# Minibinder mutations against a UspA domain-containing protein

The target is a UspA domain-containing protein from the Terrabacteria group.

Target sequence: MFKNILLPYDFENDFSAIPDYLEKVTDEDSVVVIYHVVTENDLAISVKYYNKHKEDIIREKEKKLTPFLRELEKRDIQYKIDVDFGHIKDTILEKITSGDINNGEFDLVIMSNHRVDLNIKHVLGDVTHKIAKRSSVPVLIVK

Starting binder sequence: DDDDVNENVVVVYFDPDHPNMRKRLERRLKIAERKVEKYAGDPGSRKYIIFKRGVMFAKPLIAML

The two are predicted to dock like this:
């Protein structure tokens, strides 16, 4: 079973199948790190338009995760939430390299790849392909 | 996707509806199990750890099919 799993999470894709995959690859000692990256553009909008601080943005993202967290809790899957700011691809790759401060090196990266339009490959697959090609840790890409 | 190309990192596109998914995963499992036995004399080695993870990776996915 995998012990320290990185789950890059975004709110634009469907993650409804992910809890079932996690249940099959985890045990009671495993921790799933739900990892969301807020882009610099989204940060700038939040600061200028809504007078928010990073802590406010983090709380909002954590709140949006509630339905997904409920699905993990139903399956007794341990998790933690980690939110960073930066360029999505580079920030995820740096997280993979650095590992989790409490649990060390990741032993699995699981990613959701939702196909919206087969003719828009370079847009939809760019983050996933970059991570898969450059990750130092095994990558499972699920449909 | 040919997930056997990366000798240091396993990449798997898992689509349970793909007609060859079981066959691809079973092949990966067989290879990983053979390599685990090959490197079992040095269980702290990076090679052993990588292939042991490959076994841990393939078995749950096959069970989902």
């Amino acid at each position: 079973m995998f012990k320290n799993i990185l789950l890059p999470y975004d709110f634009e894709n469907d993650f409804s199948a992910i809890p079932d995959y996690l249940e099959k690859v985890t045990d009671e000692d495993s921790v799933v790190v739900i990892y969301h990256v807020v882009t610099e553009n989204d940060l700038a909008i939040s600061v200028k338009y809504y007078n928010k601080h990073k802590e406010d943005i983090i709380r909002e993202k954590e709140k949006k995760l509630t339905p997904f967290l409920r699905e993990l809790e139903k399956r007794d899957i341990q998790y933690k939430i980690d939110v960073d700011f930066g360029h999505i691809k580079d920030t995820i790759l740096e997280k993979i390299t650095s590992g989790d401060i409490n649990n060390g090196e990741f032993d699995l990266v699981i990613m959701s790849n939702h196909r919206v339009d087969l003719n828009i490959k370079h847009v939809l697959g760019d983050v996933t392909h970059k991570i898969a090609k450059r990750s130092s840790v095994p990558v499972l890409i699920v449909k | 996707d040919d997930d056997d190309v990366n000798e240091n990192v396993v990449v798997v596109y898992f689509d349970p509806d793909h007609p060859n998914m079981r066959k691809r995963l079973e092949r990966r499992l067989k290879i990983a199990e053979r390599k685990v036995e090959k490197y079992a004399g040095d269980p702290g080695s990076r090679k052993y750890i990588i292939f042991k993870r490959g076994v841990m990776f393939a078995k749950p996915l096959i069970a989902m099919l």

All structures and binding outcomes here are predictions from a modelled interface, not measurements.

## Candidate 1

What happens with methionine in place of Val11 and glutamine in place of Arg46 in the starting binder? Strand residue Val11 rests on target Ala132, while Arg46, in the second helix, grazes target Glu105 and Ser136.

Result: The prediction is about level, so the starting design remains the incumbent, the best so far. Met11 reaches target Ile141 as well as Ala132, and Gln46 makes no lasting contact.

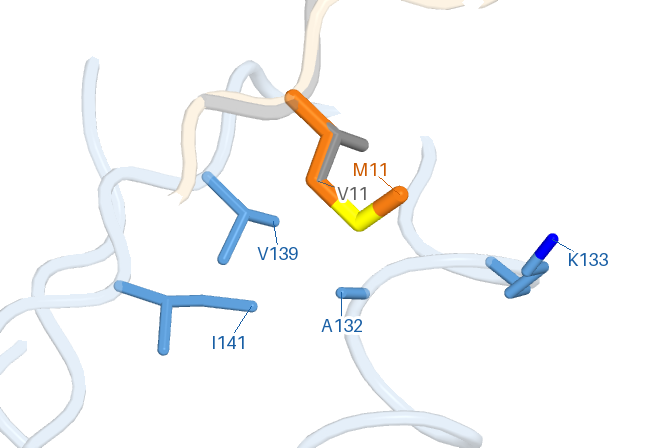
Methionine (orange) in place of Val11 (gray), with target Ala132, Val139 and Ile141 in blue. Here and below, any dashes link polar atoms that lie close in one sampled model; only those that persist from model to model count as bonds in the text.

## Candidate 2

How does the binder fare with glutamine in place of Tyr13, a strand residue lying against target Ile141?

Result: The score hardly changes, and the incumbent stays. The pose shifts, but Gln13 still meets target Ile141, suggesting that this contact needs no aromatic ring.

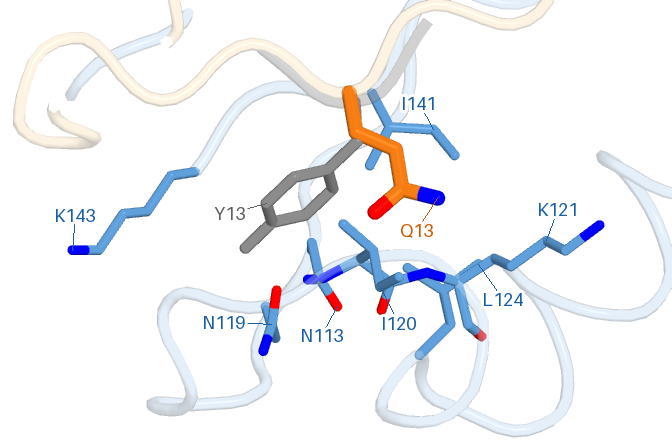
Glutamine in place of Tyr13, with target Ile120, Leu124 and Ile141.

## Candidate 3

Binder Val12 forms backbone hydrogen bonds with target Val139 and Ile141 and touches Leu140 between them. What does phenylalanine in place of Val12 do?

Result: Binding is about as likely as before, by the model, and valine stays. Phe12 loses the contact with target Leu140 but keeps the backbone bonds, which may matter more here.

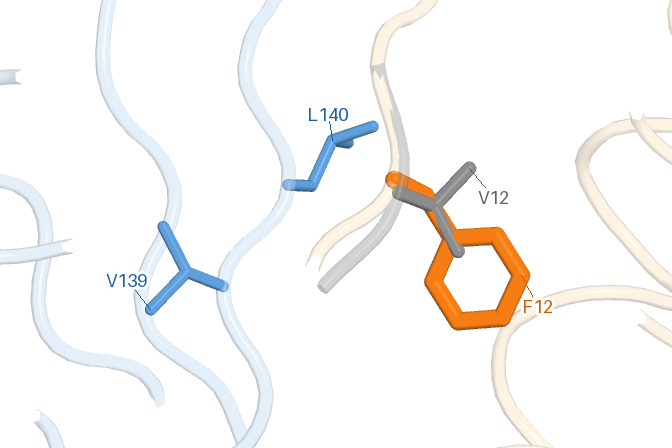
Phenylalanine in place of Val12, beside target Val139 and Leu140.

## Candidate 4

What about valine in place of Phe14? This binder strand residue leans on target Tyr21 and pairs its backbone with target Ile141 and Lys143.

Result: The candidate comes out behind in the prediction and is dropped. The model cannot place it reliably on the target. Valine is probably too short to replace the ring's packing against target Tyr21.

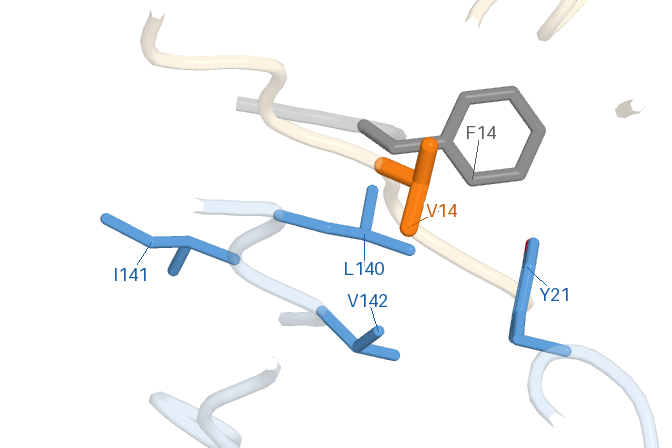
Valine in place of Phe14, with target Tyr21, Leu140 and Val142.

## Candidate 5

Does phenylalanine in place of Tyr13 matter? The mutation removes the hydroxyl from the binder residue resting on target Ile141.

Result: The modelled interface holds steady, and the incumbent is unchanged. Phe13 keeps the same contact, so the hydroxyl appears to contribute little.

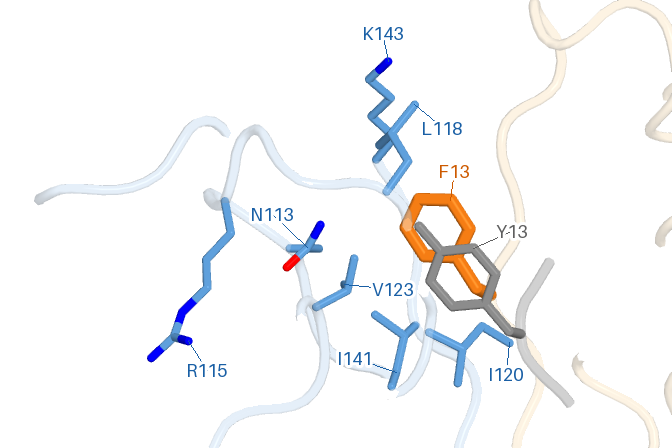
Phenylalanine in place of Tyr13, with target Ile120, Ile141 and Lys143.

## Candidate 6

Leu61, in the binder's second helix, sits against target Leu140. What follows from lysine in place of Leu61?

Result: By the model, this candidate is less likely to bind, so leucine stays. No dependable pose emerges. A plausible cause is the cost of taking a charge out of water and pressing it against a nonpolar side chain.

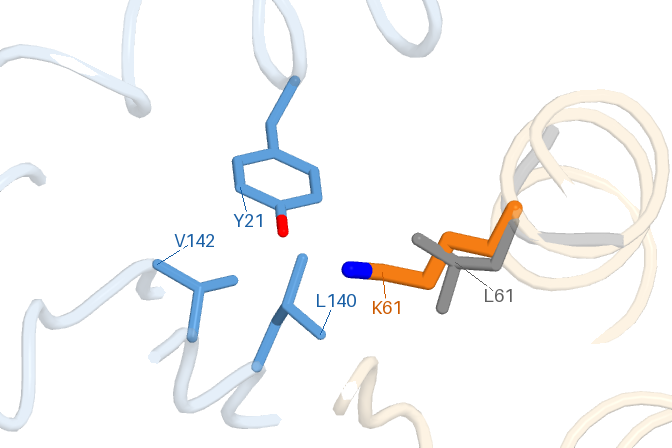
Lysine in place of Leu61, laid onto the earlier design's pose, with target Tyr21, Leu140 and Val142.

## Candidate 7

What is the effect of tyrosine in place of Ile50, a residue of the binder's second helix with no consistent target contact?

Result: The modelled interface improves, making this the new incumbent. Tyr50 lies against target loop residues Ser136, Val137 and Pro138. The pose shifts, with binder Val10 now meeting target Pro138 and binder Arg53 meeting target Phe2. The gain may owe as much to this repositioning as to the ring itself.

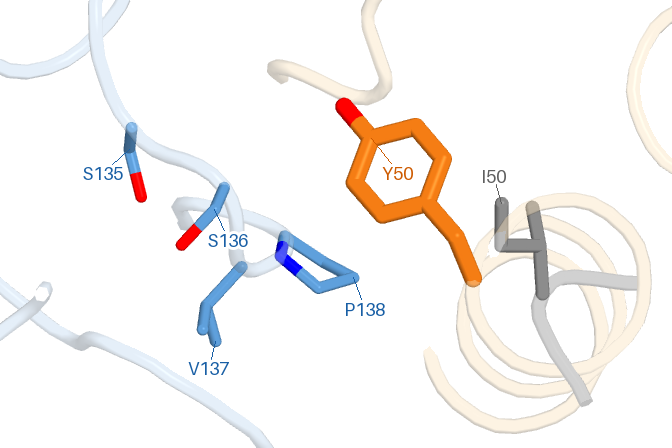
Tyrosine in place of Ile50, beside target Ser136, Val137 and Pro138.

## Candidate 8

Binder Val11 touches target Ala132, and helix residue Arg53 lies along target Phe2, Asp107 and Pro138. How do glutamate in place of Val11 and alanine in place of Arg53 perform together?

Result: The pair is inferior by the score and is not kept. Its placement on the target is uncertain. A charge at a nonpolar contact, the loss of arginine's long side chain, or both could be responsible.

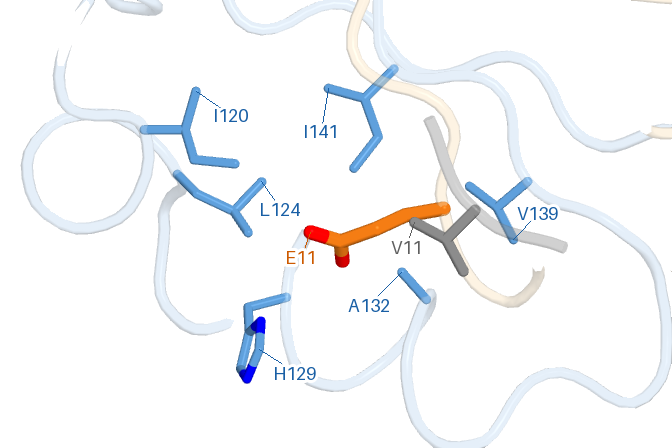
Glutamate in place of Val11, with target Ala132, Val139 and Ile141.

## Candidate 9

What comes of isoleucine in place of Val12 and isoleucine in place of Pro60? Binder Val12 pairs with the target strand and touches its Leu140, while Pro60, in the second helix, contacts target Val25.

Result: This candidate comes out ahead in the prediction, and both mutations carry forward. Ile12 keeps the backbone bonds without touching target Leu140. Ile60 meets target Phe2, which binder Arg53 releases. Replacing proline may steady the helix by restoring a backbone hydrogen bond donor, but neither mutation can be credited alone.

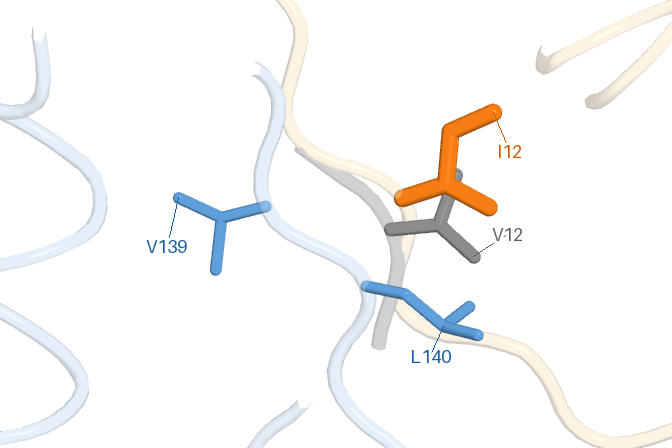
Isoleucine in place of Val12, beside target Val139 and Leu140.

## Candidate 10

Binder helix residues Met56 and Ile60 both rest on target Phe2. What happens with lysine in place of Met56 and proline in place of Ile60?

Result: The modelled interface deteriorates sharply, and the incumbent stands. Lys56 forms a salt bridge with target Asp107, and Pro60 still touches target Phe2. Among other changes, binder Arg53 leaves target Asp107, and binder Tyr50 leaves target Val137 and Pro138. Lost nonpolar packing, a proline-strained helix, or both may outweigh the new charge pair.

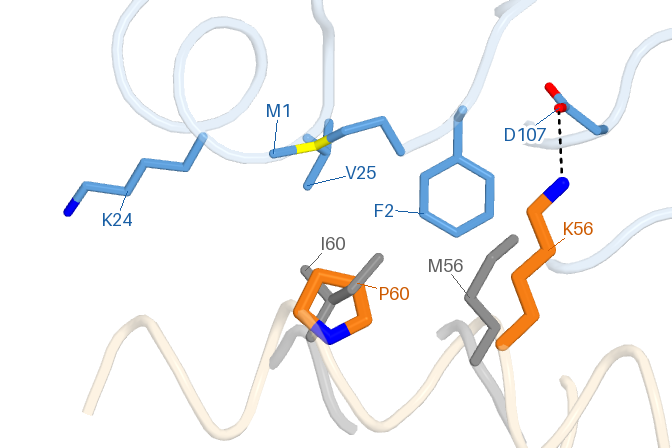
Lysine in place of Met56 and proline in place of Ile60, with target Phe2, Val25 and Asp107.

## Candidate 11

What does lysine in place of Phe57 do? This binder helix residue nestles among target Phe2, Leu108, Pro138, Val139 and Leu140.

Result: Binding becomes far less likely, by the model, and the mutation is discarded. No convincing bound arrangement is found, probably because this hydrophobic patch offers nothing to offset a buried charge.

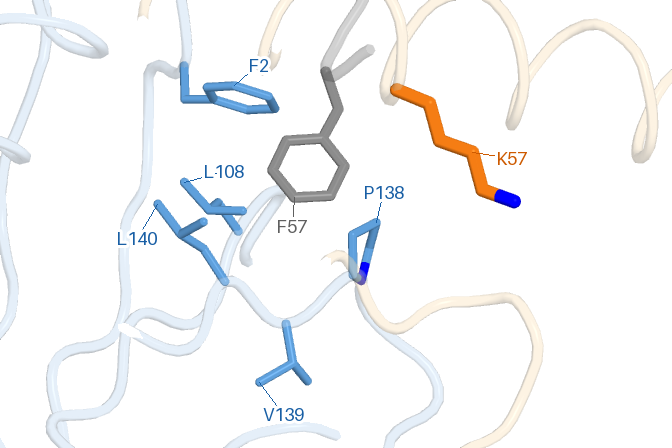
Lysine in place of Phe57, with target Phe2, Leu108 and Leu140.

## Candidate 12

Binder Arg46 only brushes target Glu105. How does tyrosine in place of Arg46 compare?

Result: The two are roughly tied by the score, so arginine stays. Tyr46 lies against target Ser136 and hydrogen bonds to its backbone. The contacts do not explain why this brings no gain.

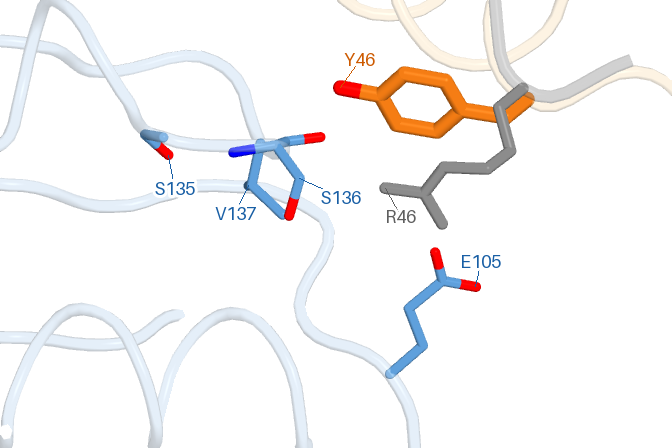
Tyrosine in place of Arg46, with target Glu105 and Ser136.

## Candidate 13

What about asparagine in place of Val10, a binder loop residue that touches target Pro138 and bonds backbone to backbone with target Val139?

Result: The prediction barely moves, leaving the incumbent in place. Asn10 preserves both interactions, and binder Val11 picks up target Val139. The position may be tolerant because its hydrogen bonding uses the main chain.

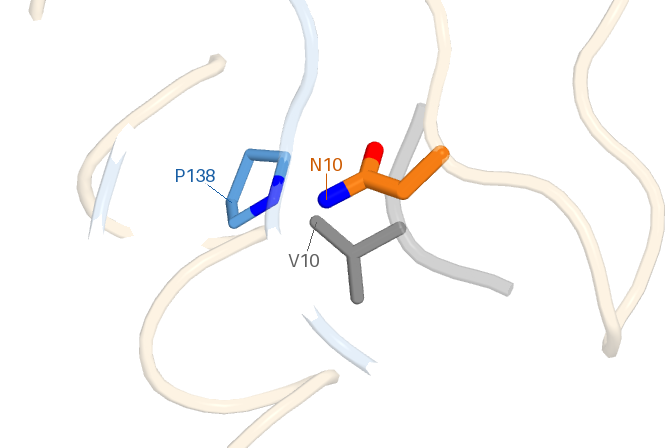
Asparagine in place of Val10, beside target Pro138.

## Candidate 14

Binder Val11 contacts target Ala132, and binder Phe57 occupies the hydrophobic patch around target Leu108. How do isoleucine in place of Val11 and histidine in place of Phe57 fare?

Result: Together they fall behind in the prediction, and neither is kept. Ile11 adds target Lys133, and binder Tyr13 gains a hydrogen bond to target His129. His57 retains target Phe2, Leu108 and Leu140 but loses Pro138 and Val139. Its polar ring may suit the patch poorly, though the paired mutation leaves the cause uncertain.

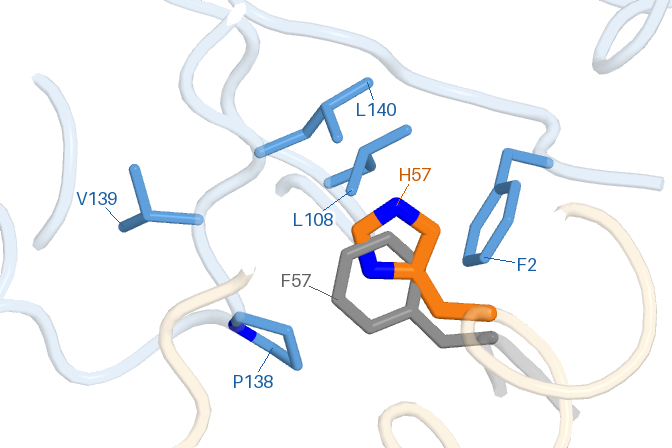
Histidine in place of Phe57, with target Phe2, Leu108 and Leu140.

## Candidate 15

What follows from valine in place of Ile60 and glutamate in place of Met64? Toward the end of the binder's helix, Ile60 touches target Phe2, and Met64 lies against target Tyr21 and Lys24.

Result: By the score, this candidate is inferior, and the incumbent remains. Val60 only skims target Met1, Lys24 and Val25. Glu64 forms a salt bridge with target Lys24 but leaves Tyr21, which binder Pro16 now touches. The charge pair may not repay the packing lost at the mutated positions.

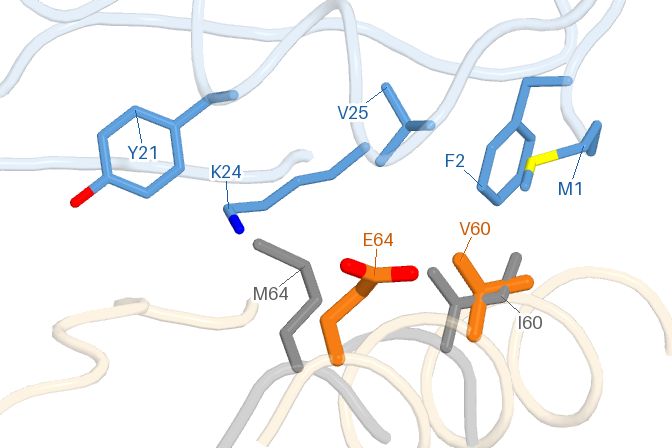
Valine in place of Ile60 and glutamate in place of Met64, with target Phe2, Tyr21 and Lys24.

## Candidate 16

Binder Tyr13 rests on target Ile141, and binder Tyr50 on target Ser136, Val137 and Pro138. What happens with glutamate in place of Tyr13 and histidine in place of Tyr50?

Result: The model rates this candidate less likely to bind, so it is set aside. Glu13 still meets target Ile141, while His50 trades the loop packing for a hydrogen bond to the backbone of target Ser136. Either the new charge or the polar ring could be costly to shield from water.

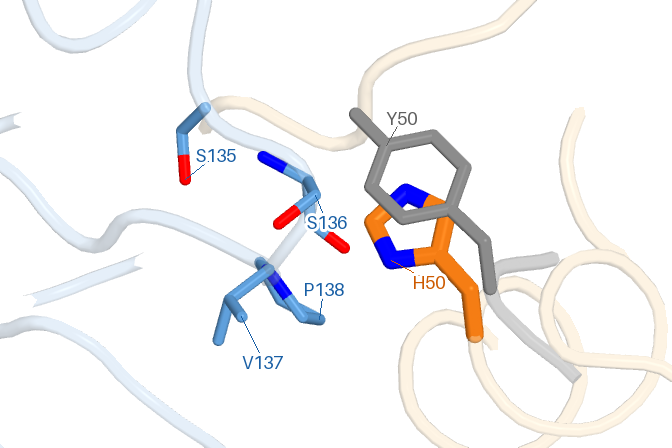
Histidine in place of Tyr50, beside target Ser136, Val137 and Pro138.

## Candidate 17

What is the effect of alanine in place of Tyr50, the binder residue lying across target Ser136, Val137 and Pro138?

Result: Alanine is superior by the score and joins the incumbent. Ala50 only grazes target Pro138, and binder Val10, Phe14 and Phe57 each shed some packing. However, binder Asn6 now hydrogen bonds to the backbone of target Ala132, Lys133 and Ser135. A small side chain may let the binder's N-terminal loop settle against the end of that target helix.

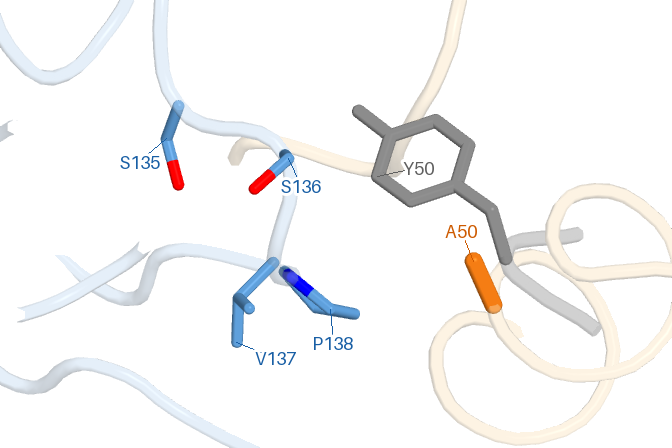
Alanine in place of Tyr50, beside target Ser136, Val137 and Pro138.

## Candidate 18

Binder Phe57 now contacts target Phe2, Leu108, Pro138 and Leu140. What does leucine in place of Phe57 do?

Result: The modelled interface improves greatly, and this candidate becomes the incumbent. Leu57 keeps target Phe2, Leu108 and Leu140. Target Lys143 loses its backbone bond with binder Phe14 and its salt bridge with binder Asp15. The contacts alone do not explain the gain; perhaps leucine, still nonpolar, fits the patch more easily than a rigid ring.

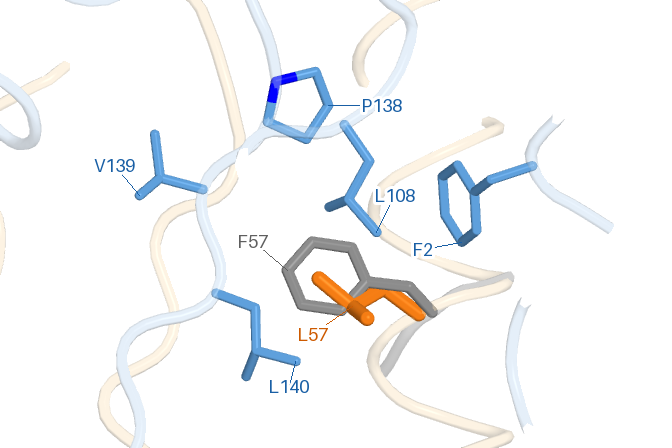
Leucine in place of Phe57, with target Phe2, Leu108 and Leu140.

## Candidate 19

How does valine in place of Ile60 fare alone? In the incumbent, this helix residue sits against target Lys24 and Val25.

Result: The prediction is essentially even, and isoleucine stays. Val60 keeps only target Lys24, while binder Asp15 regains its salt bridge with target Lys143. A slightly smaller nonpolar side chain seems acceptable here.

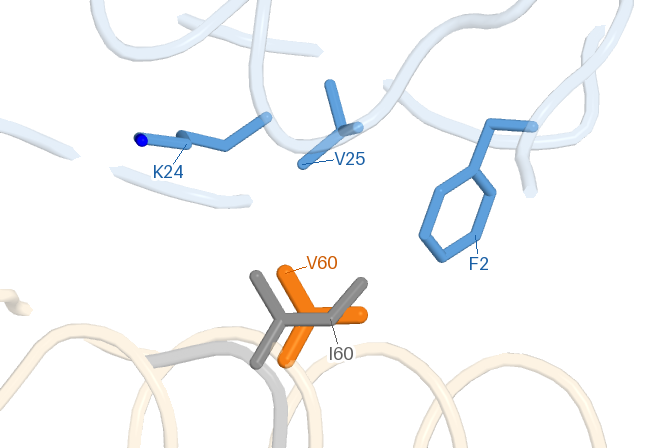
Valine in place of Ile60, with target Phe2, Lys24 and Val25.

## Which design leads overall?

Candidate 18 leads, far ahead of the start in the prediction. It carries isoleucine in place of Val12, alanine in place of Ile50, leucine in place of Phe57 and isoleucine in place of Pro60.

Final binder sequence: DDDDVNENVVVIYFDPDHPNMRKRLERRLKIAERKVEKYAGDPGSRKYIAFKRGVMLAKILIAML

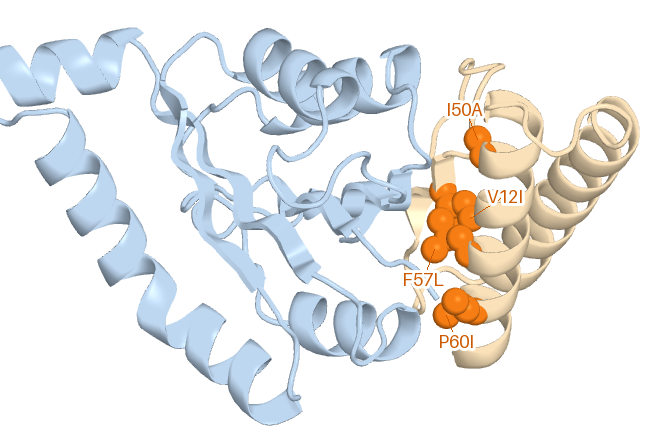
The final complex, with the target pale blue, the binder pale orange and side chains that differ from the start as orange spheres.

## What does this target want from a binder?

The predictions favor a binder that pairs its backbone, at positions 10, 12 and 14, with target Val139 and Ile141. Several side chains along this stretch can vary: position 10 accepts asparagine, 12 accepts phenylalanine, and 13 accepts glutamine or phenylalanine. Position 14, against target Tyr21, prefers phenylalanine to valine.

They also favor a helix with a nonpolar face. Binder position 57 stands out, with leucine the best residue tried against target Phe2, Leu108 and Leu140. Binder Met56, Leu61, Met64 and isoleucine or valine at 60 extend that face, with Arg53 alongside target Phe2 and Asp107. Alanine does best at binder position 50, in a pose where Asn6 bonds to the target backbone.

By the model, the clearest things to avoid are lysine at binder position 57 or 61 and valine at 14. Combinations that exchange methionine packing at 56 or 64 for a salt bridge also come out behind, though both alter position 60 too. Across the series, the predictions favor well-fitted nonpolar packing and backbone pairing over simply adding contacts.